Engineer: The site on LuxR, a regulatory protein from Rhizobiaceae, is a largely helical surface mixing aromatic rings, small polar groups and a positive charge. How does a nanobody cover the rings and still satisfy the polar groups?

The target: MVDLSPVELSLFDAIAKRLFWKLLELTDPEIMAELVSRVEVQMTRREMEALHYLADGMTSNDIGKVLDISSHTVDWYMNGIQEKLKAKNRHHVVALAFRLGLIS

The starting nanobody: QVQLVESGGGLVQAGGSLRLSCAASGITFSNYVTGWYRQAPGKERELVAGIYSGSGSTYYADSVKGRFTISRDNAKNTVYLQMNSLKPEDTAVYYCAAINLDDDDKEYWGQGTQVTVSS

Predicted complex (target, then binder):
């Protein structure tokens, strides 16, 4: 059965995010490096720029002013980063980015 | 000339359903990040749901997860928002947007369609 209800999809997503971060915490360094490499390949230049400003505490509006794009466009970059990192929210994005060495 | 046209809005009772459509001309939706925003009177426009061009991954705001579903029909160059279990708080003008992410970041917006949910 490949079709899932909205409730089943939401539960699957929550379990997958939990399992992903548990696996990263328990995985040996070689497997961790492989997972980090896959994330880094997926990150675009704009996503990395926005991530650095987010880590400095900037809002979508602030970031948009710096990058000369709308806050709506910034939100799309942020949501893309959040999905790629399997993060729960923007605070979690920042924490994971530092933990994975995507920013310093 | 790029044009995004929303349709399917209207008045519905709480608990009801609506399906919004956004048809594009002048661009190919599958090459763009596409999504739905909404703006209630006196509030800022907020992203409700979206589909990414590359992965086809979807995004949903927490307030609509489990109730709204976004989809794209590439053959019709149309994006849909299925809205179920509607609440008075969902009352807003809904806008379709397409953004050329990671390229020139150009944004295209529709003119909006009113959704009103009565109690």
């Amino acid at each position: 059965m490949v079709d899932l209800s909205p409730v089943e999809l939401s539960l699957f997503d929550a379990i997958a995010k939990r399992l992903f971060w548990k696996l990263l915490e328990l995985t040996d360094p070689e497997i961790m490096a492989e997972l980090v490499s896959r994330v880094e390949v997926q990150m675009t230049r704009r996503e990395m720029e926005a991530l650095h400003y987010l880590a400095d505490g900037m809002t979508s509006n602030d970031i948009g002013k710096v990058l000369d794009i709308s806050s709506h466009t910034v939100d799309w970059y942020m949501n893309g980063i959040q999905e790629k990192l399997k993060a729960k929210n923007r605070h979690h994005v920042v924490a994971l980015a530092f933990r994975l060495g995507l920013i310093s | 000339q790029v044009q995004l046209v929303e349709s399917g809005g209207g008045l519905v009772q709480a608990g009801g359903s609506l399906r919004l459509s956004c048809a594009a001309s002048g661009i190919t939706f599958s090459n763009y990040v596409t999504g739905w925003y909404r703006q209630a009177p006196g509030k800022e426009r907020e992203l409700v749901a979206g589909i990414y061009s590359g992965s086809g991954s979807t995004y949903y705001a927490d307030s609509v997860k489990g109730r709204f579903t976004i989809s794209r029909d590439n053959a019709k160059n149309t994006v849909y928002l299925q809205m179920n279990s509607l609440k008075p708080e969902d009352t807003a003008v809904y806008y379709c947007a397409a953004i050329n992410l990671d390229d020139d970041d150009k944004e295209y917006w529709g003119q909006g369609t009113q959704v009103t949910v009565s109690s």

Analyst: Every structure and outcome here is computed, with nothing measured in an assay. Numbering runs sequentially along each chain, without an antibody scheme. The starting nanobody, our first working design, has no reliable modelled pose.

Engineer: Take S57I in the binder's CDR2 with L101F in CDR3. Stronger, weaker or no change?

Analyst: Weaker, by prediction. Both add hydrophobic bulk, but neither design docks convincingly, so contacts cannot say why.

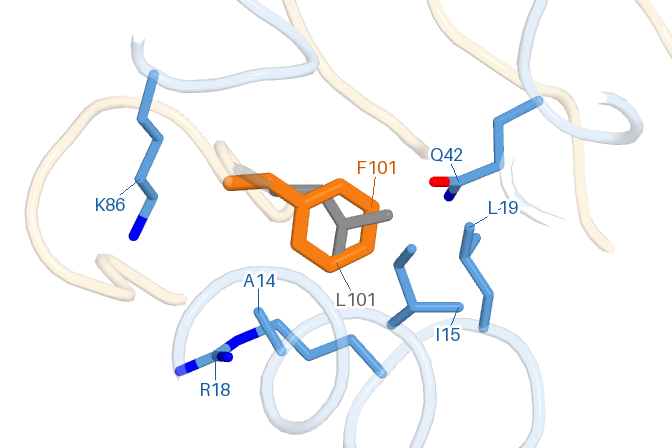
L101F near target R18, L19 and Q42, with the old binder laid onto the new pose; old side chains are gray, new ones orange and target residues blue. These views use one predicted model apiece and draw its polar contacts as dashes; only those that persist from model to model count as bonds in the text.

Engineer: Rank S55Q, in CDR2, against the working design.

Analyst: They look equivalent in predicted binding. Glutamine has a longer polar reach than serine, but the pose stays uncertain and S55 remains.

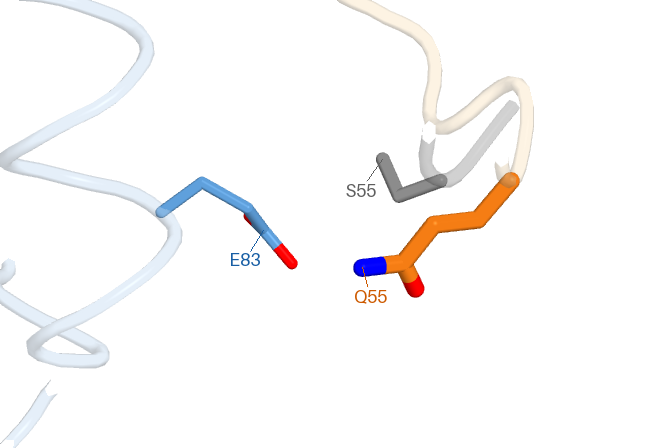
S55Q with target E83.

Engineer: How would you characterise S57G with L101D?

Analyst: Unfavourable: predicted binding suffers. Glycine loosens CDR2 and aspartate puts charge in place of a hydrophobic side chain, though without a trustworthy pose neither can be blamed.

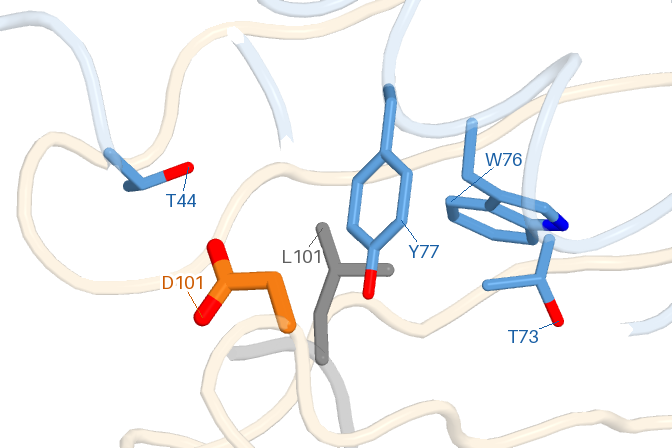
L101D with target T44, T73, W76 and Y77.

Engineer: Any binding penalty from Y59S in CDR2 with D105Y in CDR3?

Analyst: Yes, a predicted penalty. One loop loses a ring, while the other trades an acid for one. The placement is still too uncertain to interpret.

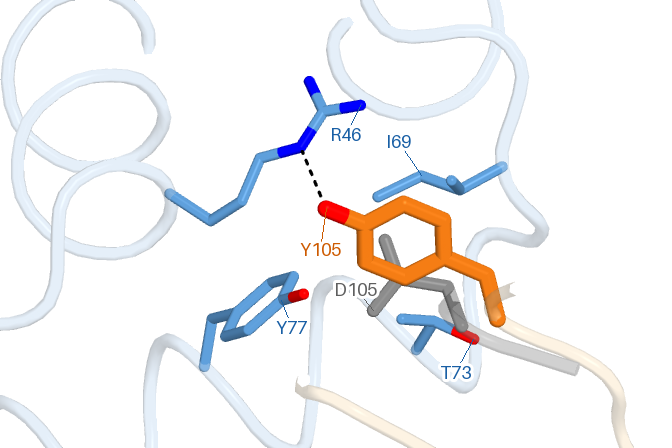
D105Y with target R46, I69, T73 and Y77.

Engineer: Would G50Q with Y59T, both in CDR2, bind less well?

Analyst: Yes, it is expected to. This adds a side chain at 50 and shrinks the one at 59, with no dependable contacts to explain the loss.

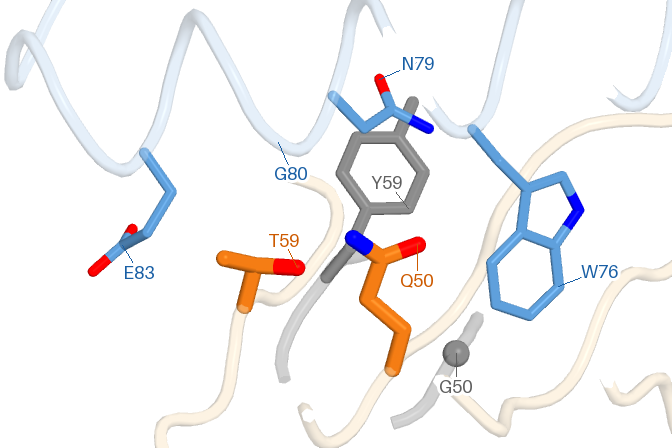
G50Q and Y59T with target W76, N79, G80 and E83.

Engineer: Where does L101W alone fall: stronger, weaker or unchanged?

Analyst: A weaker predicted binder. Here the loss belongs to one substitution. Tryptophan may be too bulky, but the pose is unresolved.

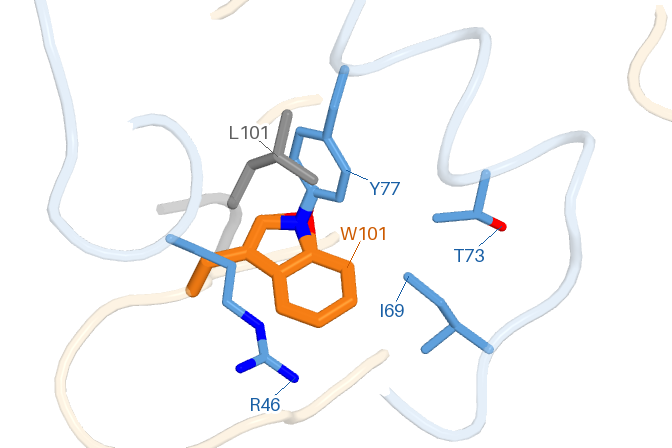
L101W with target R46, I69, T73 and Y77, the old binder laid onto the new pose.

Engineer: Which binds more strongly, G50F with S57R or the working design?

Analyst: The working design, as modelled. Two small CDR2 residues become large, and no credible pose emerges to show why that hurts.

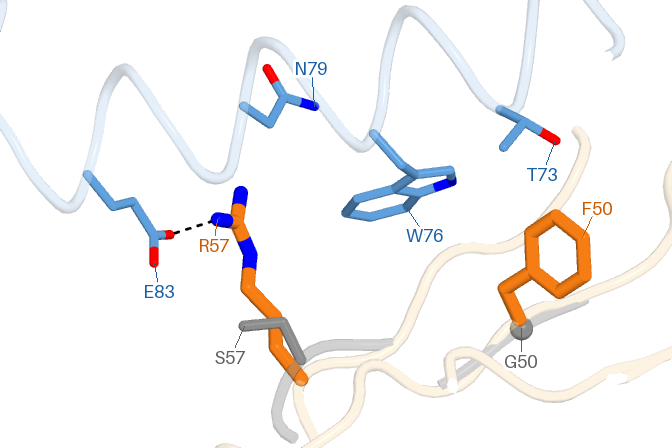
G50F and S57R with target W76, N79 and E83, the old binder laid onto the new pose.

Engineer: What is the effect of I99R with L101N in CDR3?

Analyst: Predicted binding suffers. Two hydrophobic side chains turn polar, which might remove useful packing surface, but the docking remains doubtful. We still hold the starting sequence.

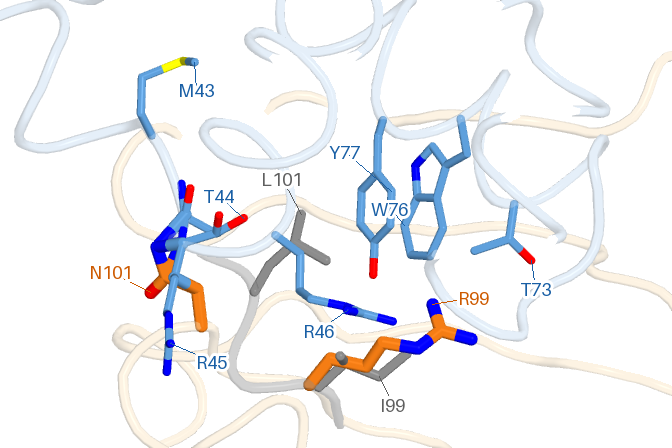
I99R and L101N with target R46, T73, W76 and Y77, the old binder laid onto the new pose.

Engineer: Is there a penalty for V33A in CDR1 with I99V?

Analyst: None; it is a predicted gain, and both substitutions enter the working design. A well-defined pose now appears, with binder A33 against target W76 and binder V99 against target T73. Trimming these side chains may let the helix sit closer, though the round does not separate their effects.

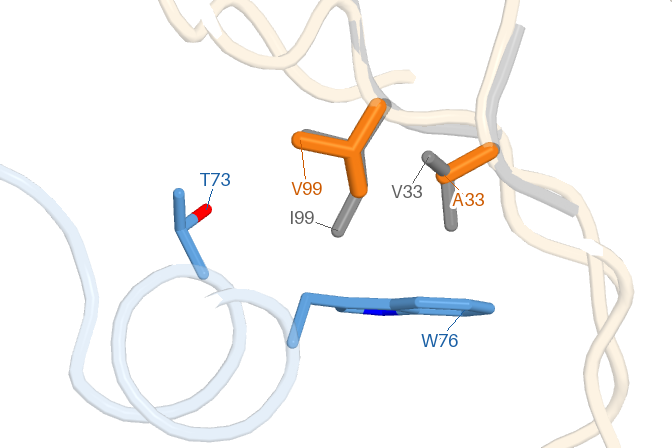
V33A and I99V with target T73 and W76.

Engineer: Would Y52S in CDR2 with L101R bind less well than that?

Analyst: Yes, far less well by prediction, and the pose becomes unreliable. Binder Y52 hydrogen-bonds to the backbone of target W76 and G80, and lies against both and N79. Binder L101 rests on the target's W76 and Y77 rings. Serine probably cannot reach as far, and arginine brings charge to an aromatic patch; either could be responsible.

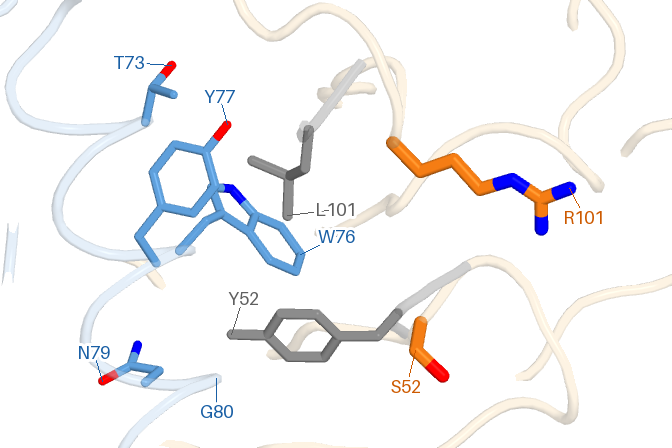
Y52S and L101R with target W76, Y77, N79 and G80, the variant laid onto the earlier pose.

Engineer: Sort Y59L with CDR3's D103K: stronger, weaker or the same?

Analyst: Stronger in the prediction, so both are kept. Leucine touches target N79 just as tyrosine does, and neither aspartate nor lysine at binder 103 holds a steady target contact. The contacts leave this gain unexplained.

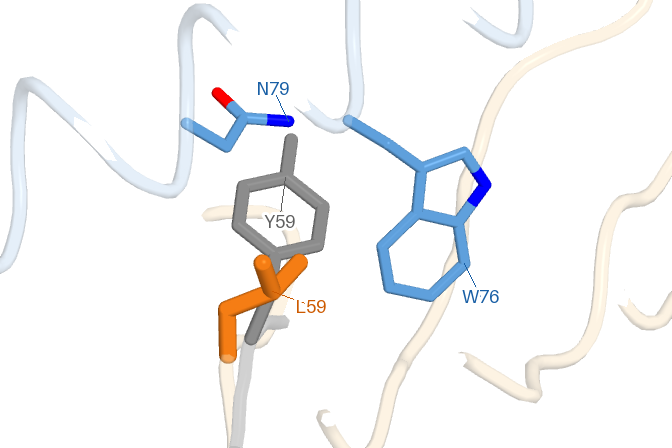
Y59L with target W76 and N79.

Engineer: How does L59K with D105L rank against the working design?

Analyst: The working design is predicted to bind far more strongly, and the variant has no settled pose. Binder D105 forms a salt bridge with target R46, hydrogen-bonds to Y77 and nestles against I69, T73 and Y77. Leucine can make neither polar bond, a plausible cause, although lysine replacing leucine beside target N79 may contribute.

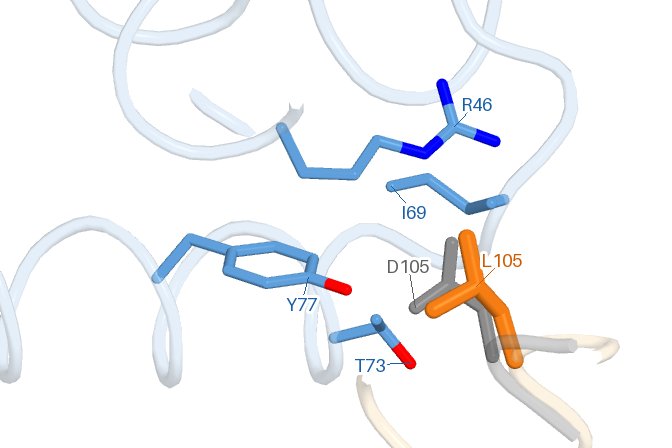
D105L with target R46, I69, T73 and Y77, the variant laid onto the earlier pose.

Engineer: Characterise D105F with E107T, both in CDR3.

Analyst: Very unfavourable for predicted binding, again without a dependable pose. Phenylalanine cannot pair with target R46, and threonine is probably too short to keep binder E107's hydrogen bonds to target S70 and T73. This edge of the site seems to need polar partners, though neither acid is tested alone.

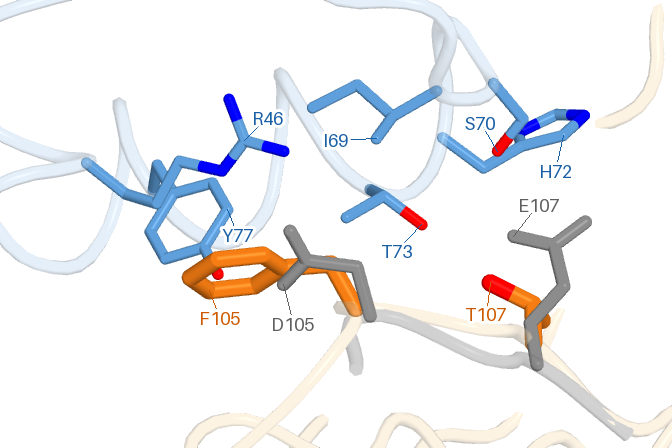
D105F and E107T with target R46, S70, T73 and Y77, the variant laid onto the earlier pose.

Engineer: Does V99F carry a binding penalty?

Analyst: No, a large predicted gain, and it joins the working design. Valine reaches only target T73, whereas phenylalanine also meets H72 and W76. A flat, nonpolar ring probably suits the space between those target rings. Shape seems to matter beyond size, since the earlier gain includes shrinking isoleucine to valine here.

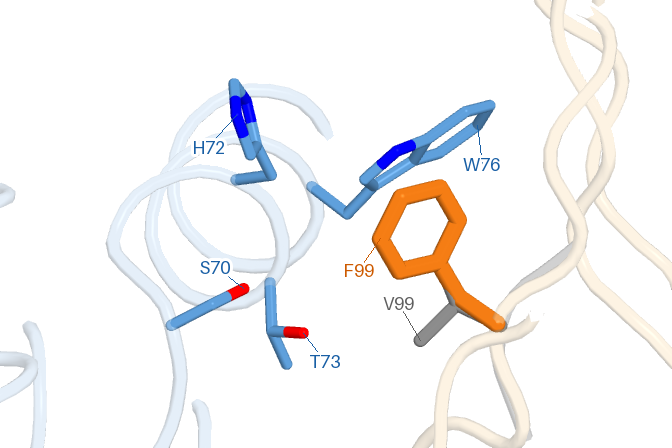
V99F with target H72, T73 and W76.

Engineer: Would Y52N with CDR3's D102G bind less well?

Analyst: Yes, less well as computed. Asparagine loses tyrosine's hydrogen bonds to the target backbone and only grazes W76, N79 and E83. Glycine at binder 102 keeps the backbone hydrogen bond to target Y77 but gives up aspartate's hydrogen bond and packing with T44. Binder S55 and S57 gain hydrogen bonds to target E83, and binder L59 reaches target W76, apparently without making up the loss.

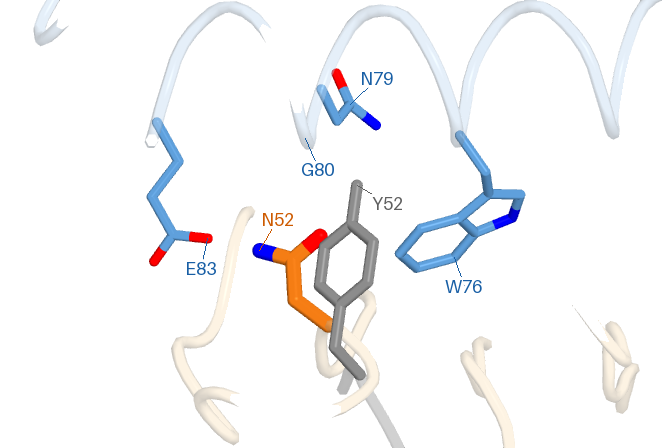
Y52N with target W76, N79, G80 and E83.

Engineer: And L59W with F99Y: stronger, weaker or no change?

Analyst: A much weaker predicted binder. Binder 59 still touches target N79, and binder 99 still meets H72, T73 and W76, so the contacts do not account for it. Tryptophan might crowd the helix, or tyrosine's hydroxyl might be buried without a partner.

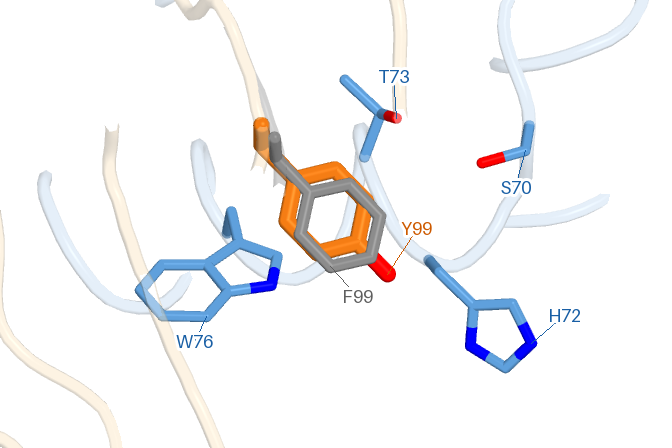
F99Y with target S70, H72, T73 and W76.

Engineer: Which design comes out best overall?

Analyst: The one carrying V33A, Y59L, I99F (by way of valine) and D103K. It has a confidently modelled interface and is predicted to bind far better than the start.

Its sequence: QVQLVESGGGLVQAGGSLRLSCAASGITFSNYATGWYRQAPGKERELVAGIYSGSGSTLYADSVKGRFTISRDNAKNTVYLQMNSLKPEDTAVYYCAAFNLDKDDKEYWGQGTQVTVSS

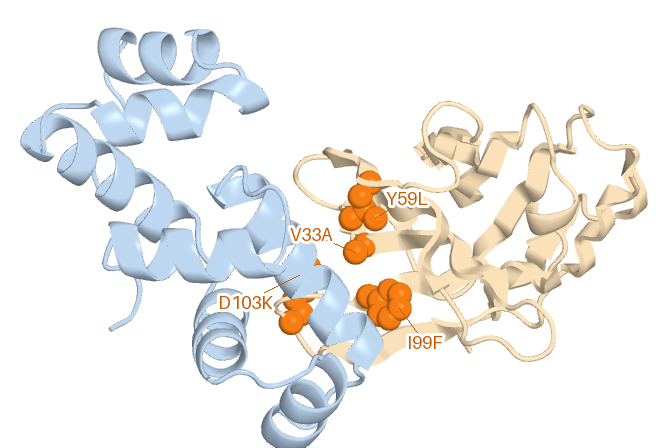
The final complex, with the target pale blue, the binder pale orange and side chains that differ from the start as orange spheres.

Engineer: So what does this target want from a binder?

Analyst: The predictions favour close, mostly nonpolar packing around target W76, from a small A33, an aliphatic L101 and an aromatic F99, the clearest single gain. The binder's framework helps: L47 lies against W76, Y37 hydrogen-bonds to it, and Y37 and W109 flank target H72. Binder Y52 supplies a ring and a hydroxyl that reaches the helix backbone, while leucine at 59 suffices beside target N79.

Around that core they favour the binder's acids: D102 for target T44, D105 for R46 and Y77, and E107 for S70 and T73. They disfavour removing those acids, shortening Y52, replacing L101 with bulky or polar residues, and combining W59 with Y99. Most of those warnings come from paired substitutions, so the blame on any one position is tentative.